Side-chain changes in a minibinder modelled against the thioesterase THEM4

Target, acyl-coenzyme A thioesterase THEM4 from Bacillota (possibly a single domain): MKELPAAKKCFVCGDGNPSGLQVRFYHDGNEAKAVFIPDSRWEGYPGVVHGGILASLLDEVMYKAVFASEGNVVTARMSVRFRNPARVGSLLHLVGRVGEKKGRFVTAKGEIRDSENRPIATAEGVFCLLSPEQEEQFGAADLFGERSSTR

Starting binder, 67 residues: DDRPIIFTKTYGKYFLMVVFHRNRVYFLVYDGFNLIDMKVLPYDPKEPKQDFIELGKAFARKVIAKQ

The site spans target strands carrying Lys33, Val35, His93 and Val95, together with neighboring loops that include Met1, Asp28, Ile37 and Ser115 to Asn117. The binder faces it with four strands and their loops. All structures and binding effects here are model predictions, and experiments might show otherwise. Each design makes its changes in the current lead, initially the starting binder, and is compared with it.

Design 1. p.Arg22Phe alters a loop residue with no consistent target contact, and p.Phe33Met replaces a loop ring lying against target Glu31, Val95, Gly96, Arg97 and Glu111. The pair is predicted to weaken binding. No reliable pose emerges, so neither change can be singled out.

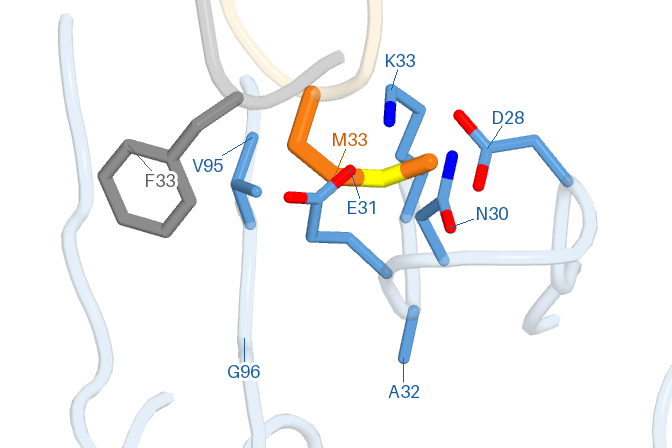
p.Phe33Met laid onto the earlier pose near target Glu31, Val95 and Gly96, with the old side chain gray, the new one orange and target residues blue. The close-ups each come from a single predicted structure, whose polar contacts are dashed; the discussion ignores those that don't recur across predictions.

Design 2. In the binder's second strand, p.Phe15Leu replaces a ring touching target Met1, Asp28 and Lys33; in the fourth, p.Met38Gln replaces a contact with target Ser115. Predicted affinity is lower, and the binder's placement is uncertain. Both changes reduce nonpolar surface, which may contribute.

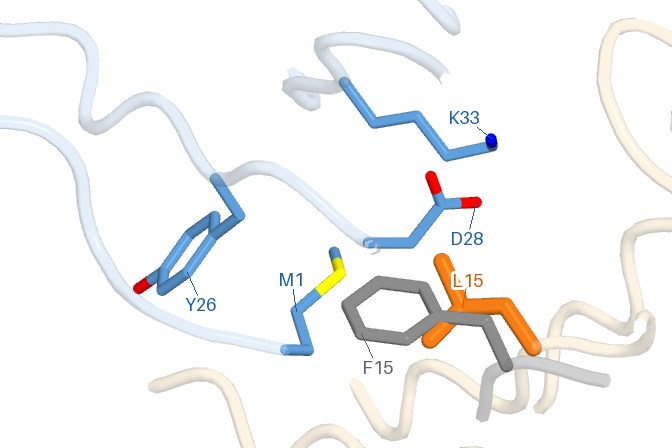
p.Phe15Leu beside target Met1, Asp28 and Lys33.

Design 3. p.Ile6Gly removes a first-strand side chain resting on target Tyr26 and Val35, while p.Arg22Glu reverses a charge outside the contact surface. This is computed to be unfavorable, with no dependable pose. Glycine could both empty a hydrophobic contact and loosen the strand, although its effect is not isolated.

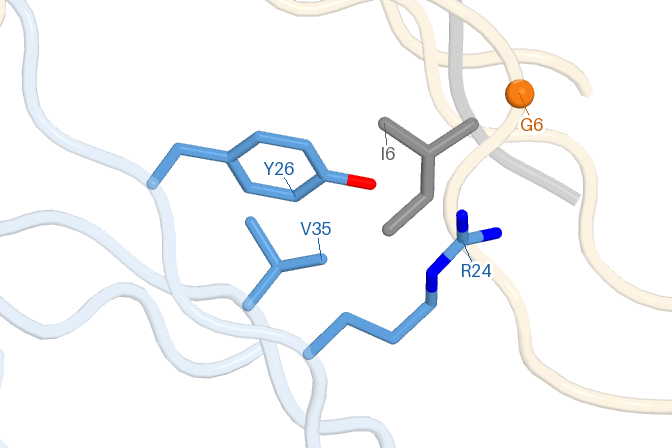
p.Ile6Gly beside target Arg24, Tyr26 and Val35.

Design 4. p.Phe15Tyr adds a hydroxyl to the ring by target Met1, Asp28 and Lys33, and p.Leu28Ser shortens a third-strand residue that meets target His93. The combination is predicted to be damaging. The complex is poorly defined, but serine plausibly covers the histidine less well than leucine.

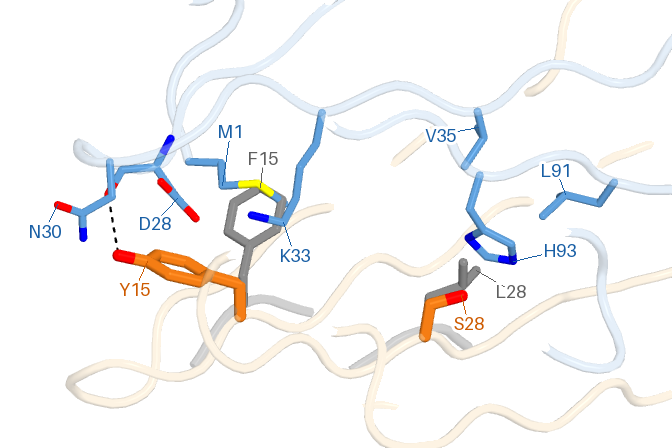
p.Phe15Tyr and p.Leu28Ser with target Met1, Asp28, Lys33 and His93.

Design 5. p.His21Phe alters a second-strand contact with target Ile37. p.Tyr30Ala removes a third-strand ring that leans on target Lys33 and hydrogen-bonds to target His93. Predicted affinity is much lower, and the binder finds no clear position. Alanine can provide neither tyrosine interaction, a likely cost, though the change at 21 may add to it.

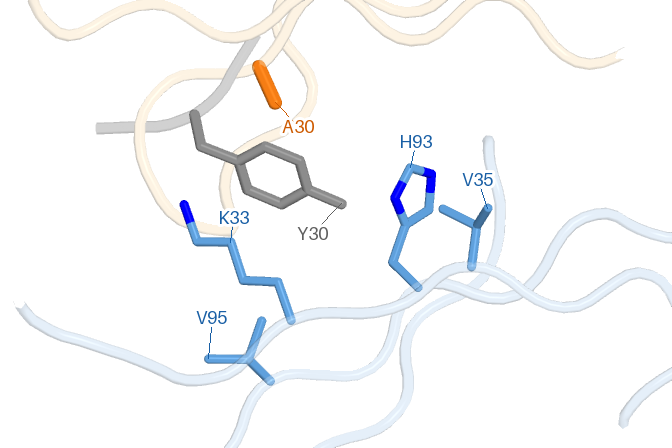
p.Tyr30Ala beside target Lys33, His93 and Val95.

Design 6. p.Phe33Met again replaces the ring on target Glu31, Val95 to Arg97 and Glu111, now with p.Ile36Leu at a fourth-strand position lacking regular target contact. The pair is predicted to strengthen binding and becomes the current lead. Binder Met33 keeps those neighbors except Gly96, and binder Tyr30 now reaches target Val95; Leu36 stays off the target. Methionine can evidently occupy this patch, so the difference from design 1 points to the accompanying changes at 22 and 36.

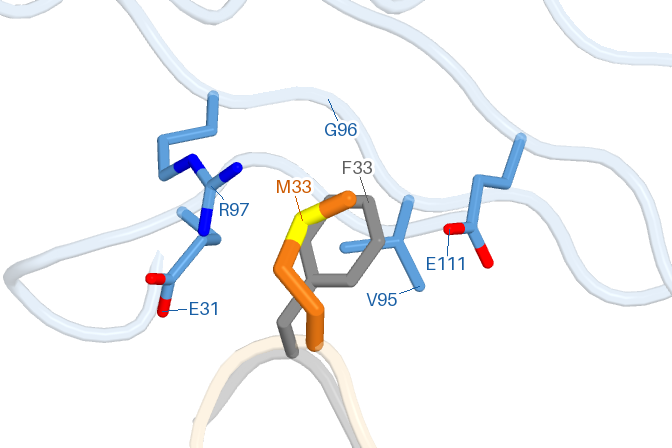
p.Phe33Met among target Glu31, Val95, Arg97 and Glu111.

Design 7. p.Arg3Lys replaces a loop residue hydrogen-bonded to target Gln22, and p.Thr10Phe enlarges a first-strand residue grazing target Met1 and Asp28. p.Tyr30Gln removes the ring that contacts target Lys33, His93 and Val95. Together they are predicted to weaken binding greatly, leaving no trustworthy pose. Glutamine can hydrogen-bond but has no aromatic face; as in design 5, the missing ring is a plausible, unproven cause.

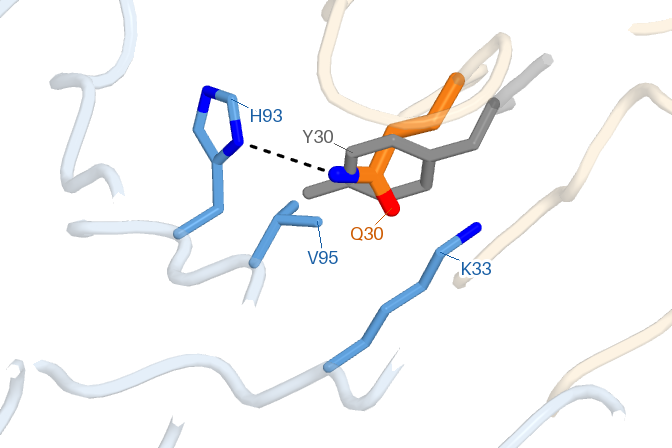
p.Tyr30Gln beside target Lys33, His93 and Val95.

Design 8. p.Pro4Ala alters a loop residue brushing target Arg24, and p.Leu28Met replaces the leucine against target His93. The result is computed to be strongly unfavorable. No convincing arrangement is found. Both new residues are more flexible, which might leave the binding face less well organized.

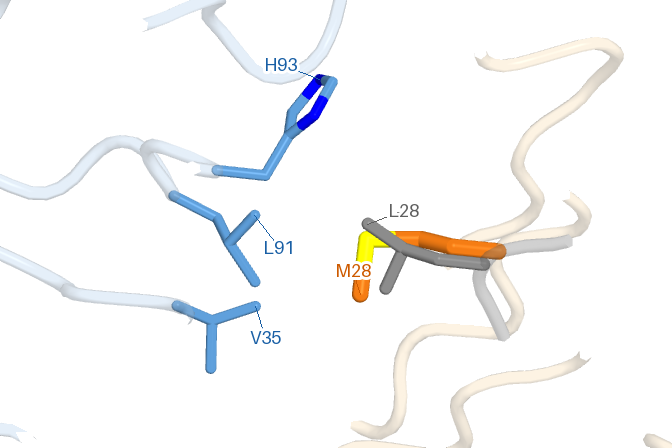
p.Leu28Met beside target Val35, Leu91 and His93.

Design 9. p.Met33Phe restores the ring by target Glu31, Val95, Arg97 and Glu111. In the fourth strand, p.Leu35Ser shrinks a residue touching target His93 and Asn117, and p.Met38Ala shrinks one touching target Ser115. Predicted affinity is much higher, and this becomes the current lead. Binder Phe33 additionally covers target Gly96, Lys109 and Gly110. Binder Ser35 hydrogen-bonds to target Asn117, including through backbone, and Ala38 rests against that same asparagine. Elsewhere, binder Pro4 reaches target Ile37 and binder Tyr26 reaches target Ser115, while binder Arg3 leaves target Gln22 for the similarly charged Arg24. Smaller side chains probably let the fourth strand approach the target loop, but credit belongs to the whole set.

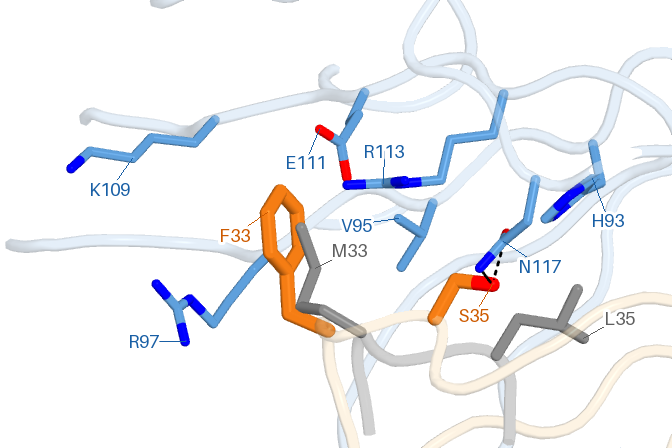
p.Met33Phe and p.Leu35Ser with target Val95, Arg97, Glu111 and Asn117.

Design 10. p.Arg3Gln removes the positive charge near target Arg24, p.Phe15Trp enlarges the ring by target Met1, Asp28 and Lys33, and p.Ala38Gln lengthens the residue against target Asn117. The set is predicted to be very damaging. Binder Trp15 extends to target Tyr26 and His27, and Gln38 to target Glu116, but Ser35 loses its backbone bond to target Asn117. Extra bulk at 38 may push the strand away, outweighing the broader contact.

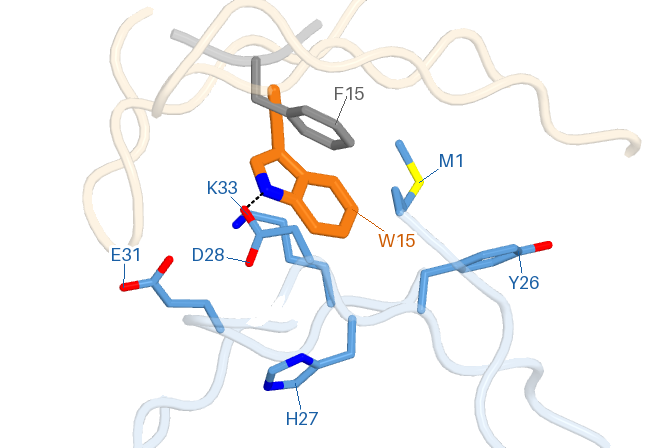
p.Phe15Trp with target Met1, Tyr26, His27, Asp28 and Lys33.

Design 11. p.Leu28Val shortens the residue now spanning target Leu91 and His93, while p.Ala38Tyr places a ring where alanine meets target Asn117. Predicted affinity falls sharply. The pose shifts: binder Val28 retains only target His93, and Tyr38 lies against target Ser115 and Glu116. Binder Asp2 gains a salt bridge to target Arg41, but binder Pro4 and Ile6 lose target Ile37 and Val35, respectively. The tyrosine may be too large for the earlier fit.

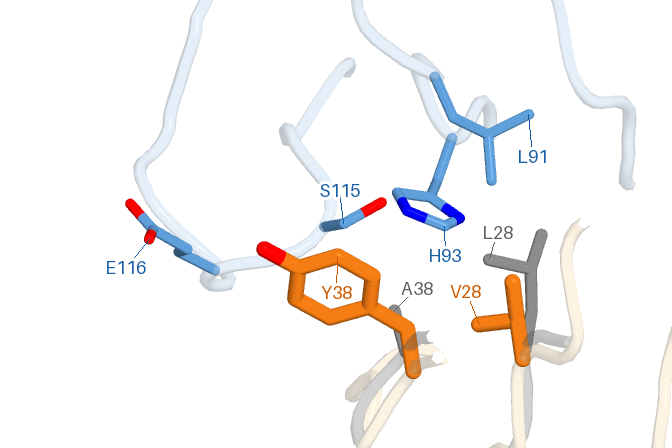
p.Ala38Tyr and p.Leu28Val near target Leu91, His93, Ser115 and Glu116, with the old binder laid onto the new pose.

Design 12. p.Phe33Gln makes the broad contact around target Val95 polar, and p.Ser35Lys replaces the hydrogen-bond partner of target Asn117 with a long, charged residue. These changes are predicted to weaken binding severely. The model cannot place the binder with confidence, perhaps because both contact regions are disturbed at once.

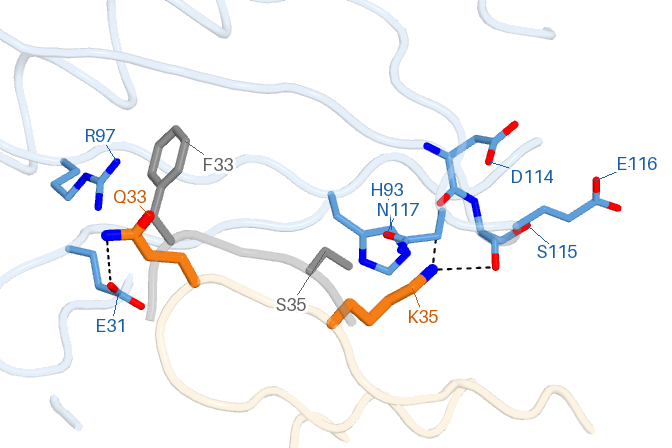
p.Phe33Gln and p.Ser35Lys near target Glu31, Arg97 and Asn117.

Design 13. p.Arg3Glu reverses the charge near target Arg24; p.Met17Thr shortens a second-strand residue skimming target Met1, Lys33 and Val35; p.Phe33Ile replaces the ring around target Val95. This combination is computed to be highly unfavorable and has no settled pose. Branched isoleucine may follow that surface less well than phenylalanine or flexible methionine, though the other changes confound the comparison.

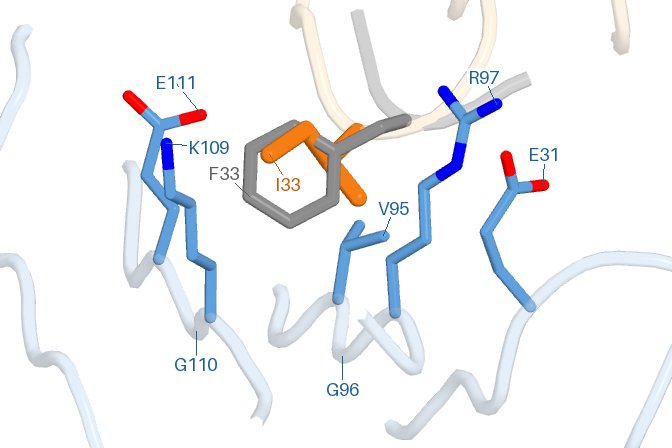
p.Phe33Ile among target Glu31, Val95, Arg97 and Glu111.

Design 14. p.Leu28Val again trims the contact with target Leu91 and His93, this time with p.Ser35Gln at the position bonded to target Asn117. Predicted affinity is far lower. Binder Val28 loses target Leu91. Binder Gln35 reaches target Arg113 and still hydrogen-bonds to Asn117, but the backbone bond disappears, as does the contact from binder Ala38. Close approach seems to matter more than hydrogen-bonding ability alone.

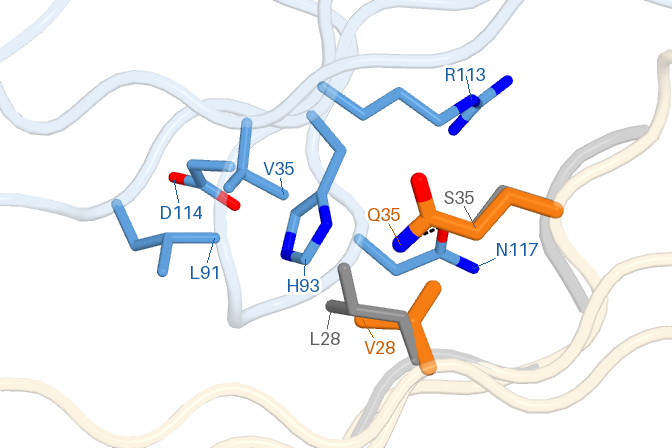
p.Ser35Gln and p.Leu28Val with target Leu91, His93, Arg113 and Asn117.

Design 15. p.Arg3Lys retains the charge near target Arg24, while p.Asn34Asp in the fourth strand and p.Pro45Gly in a loop alter residues with no sustained target contact. The changes are predicted to be very damaging. Binder Lys3 only grazes target Gln22, Asp34 and Gly45 remain uninvolved, and binder Ile6 loses target Val35. These differences do little to explain so large an effect.

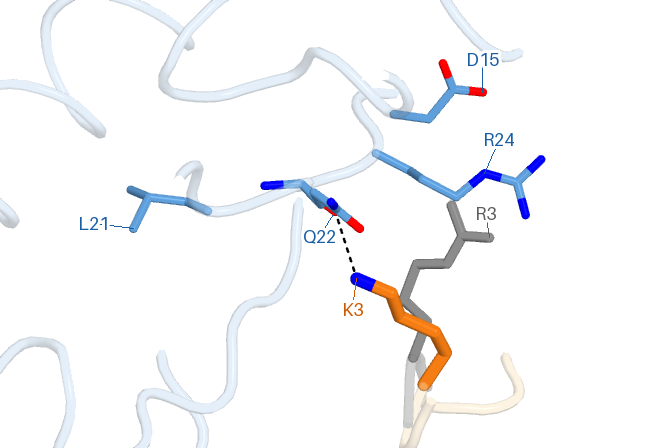
p.Arg3Lys near target Leu21, Gln22 and Arg24.

Design 16. p.Ile5Thr alters a first-strand residue that does not engage the target, and p.Ala38Met returns methionine to the position against target Asn117. The pair is computed to be strongly unfavorable. Binder Met38 touches target Ser115 as well as Asn117, but binder Tyr26 loses Ser115 and Ser35 loses its backbone bond to Asn117. As in design 10, a longer residue at 38 may hold the strand off the loop.

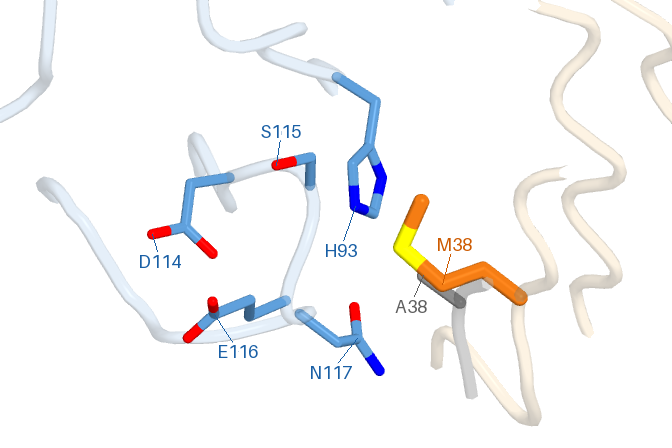
p.Ala38Met beside target Ser115, Glu116 and Asn117.

Design 17. p.Tyr26Val removes a third-strand ring touching target Leu91 and Ser115, and p.Phe33Leu removes the ring around target Val95. Predicted affinity drops steeply, and no credible pose remains. Smaller branched side chains probably cover these surfaces less fully, with the share of each unknown.

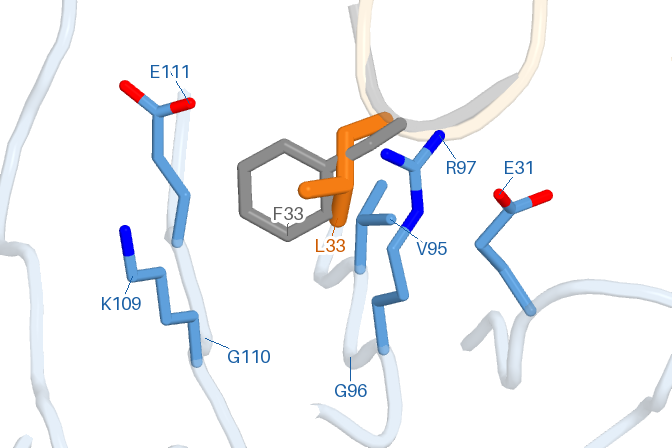
p.Phe33Leu among target Glu31, Val95, Arg97 and Glu111.

Design 18. p.Phe15Met replaces the ring against target Met1, Asp28 and Lys33, while p.Ala60Leu enlarges a helix residue away from the interface. The pair is predicted to be advantageous and is carried forward as the current lead. Binder Met15 keeps the same neighbors and Met17 settles against target Met1, although binder Gly32 loses a backbone hydrogen bond to target Lys33. An unbranched chain may suit this spot, or Leu60 may support the binder's fold; the effects cannot be separated.

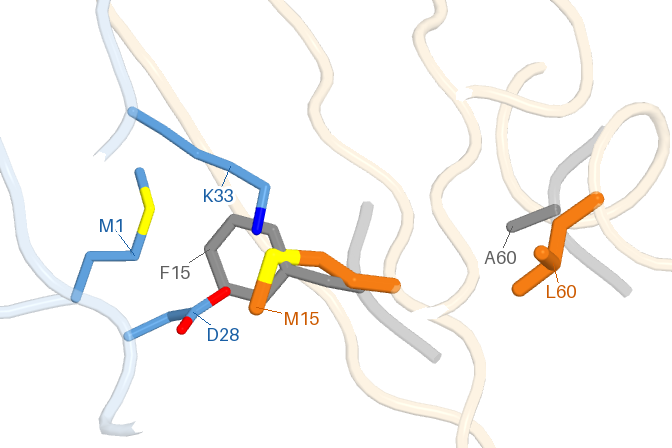
p.Phe15Met and p.Ala60Leu, shown with target Met1, Asp28 and Lys33.

Design 19. p.Val19Ala shrinks a second-strand contact with target Val35 and Leu91, and p.Ala38Glu introduces an acid beside target Asn117. This is predicted to weaken binding substantially. Binder Ala19 keeps only a glancing contact with its partners. Binder Glu38 hydrogen-bonds to target His93 and the backbone of Glu116 and Asn117, yet sits near the negatively charged target Asp114. Repulsion, added bulk and thinner hydrophobic packing may outweigh the new bonds.

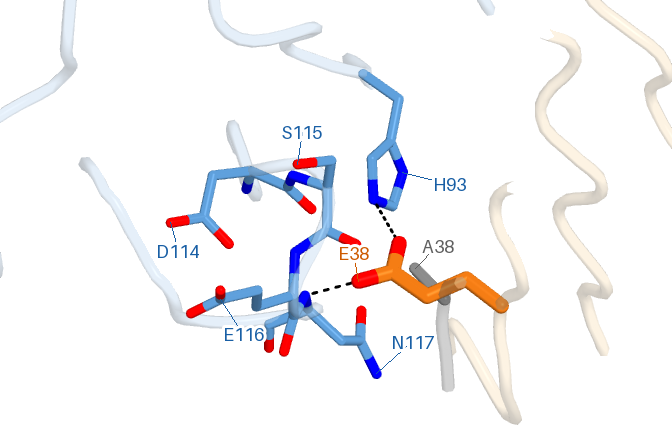
p.Ala38Glu with target His93, Asp114, Glu116 and Asn117.

The best design overall is design 18, with a confidently modelled interface and much higher predicted affinity than the starting binder. It carries p.Phe15Met, p.Leu35Ser, p.Ile36Leu, p.Met38Ala and p.Ala60Leu, with Phe33 restored.

Final binder: DDRPIIFTKTYGKYMLMVVFHRNRVYFLVYDGFNSLDAKVLPYDPKEPKQDFIELGKAFLRKVIAKQ

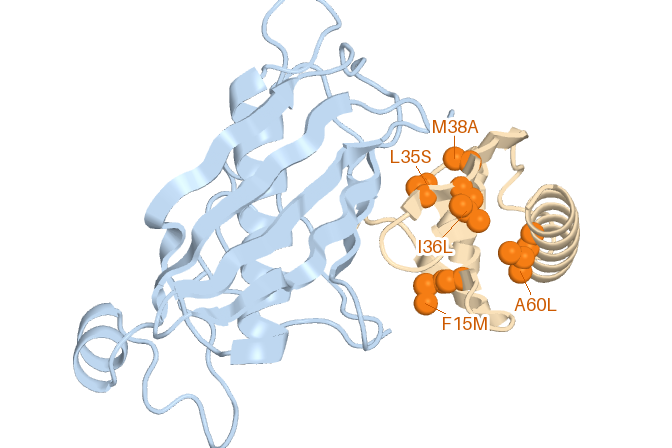
The final complex, with the target pale blue, the binder pale orange and side chains that differ from the start as orange spheres.

Because changes always come in combination, preferences at single positions are inferences. The predictions favor a largely nonpolar binder face: Ile6 on target Tyr26 and Val35, Val19 on target Val35 and Leu91, Tyr26 on target Leu91 and Ser115, and Leu28 on target Leu91 and His93. They favor Tyr30, whose ring meets target Lys33 and Val95 and whose hydroxyl can bond to target His93. Binder position 33 suits phenylalanine spread over the patch around target Val95, with methionine also workable, and position 15 accepts methionine or phenylalanine beside target Met1, Asp28 and Lys33.

At the target's Asn117 loop, the predictions favor small binder residues: serine at 35 for hydrogen bonding and alanine at 38 for close approach. They disfavor bulk or charge at those positions, shorter or polar residues on the nonpolar face, and branched aliphatic replacements at 33, even when a design gains contacts elsewhere.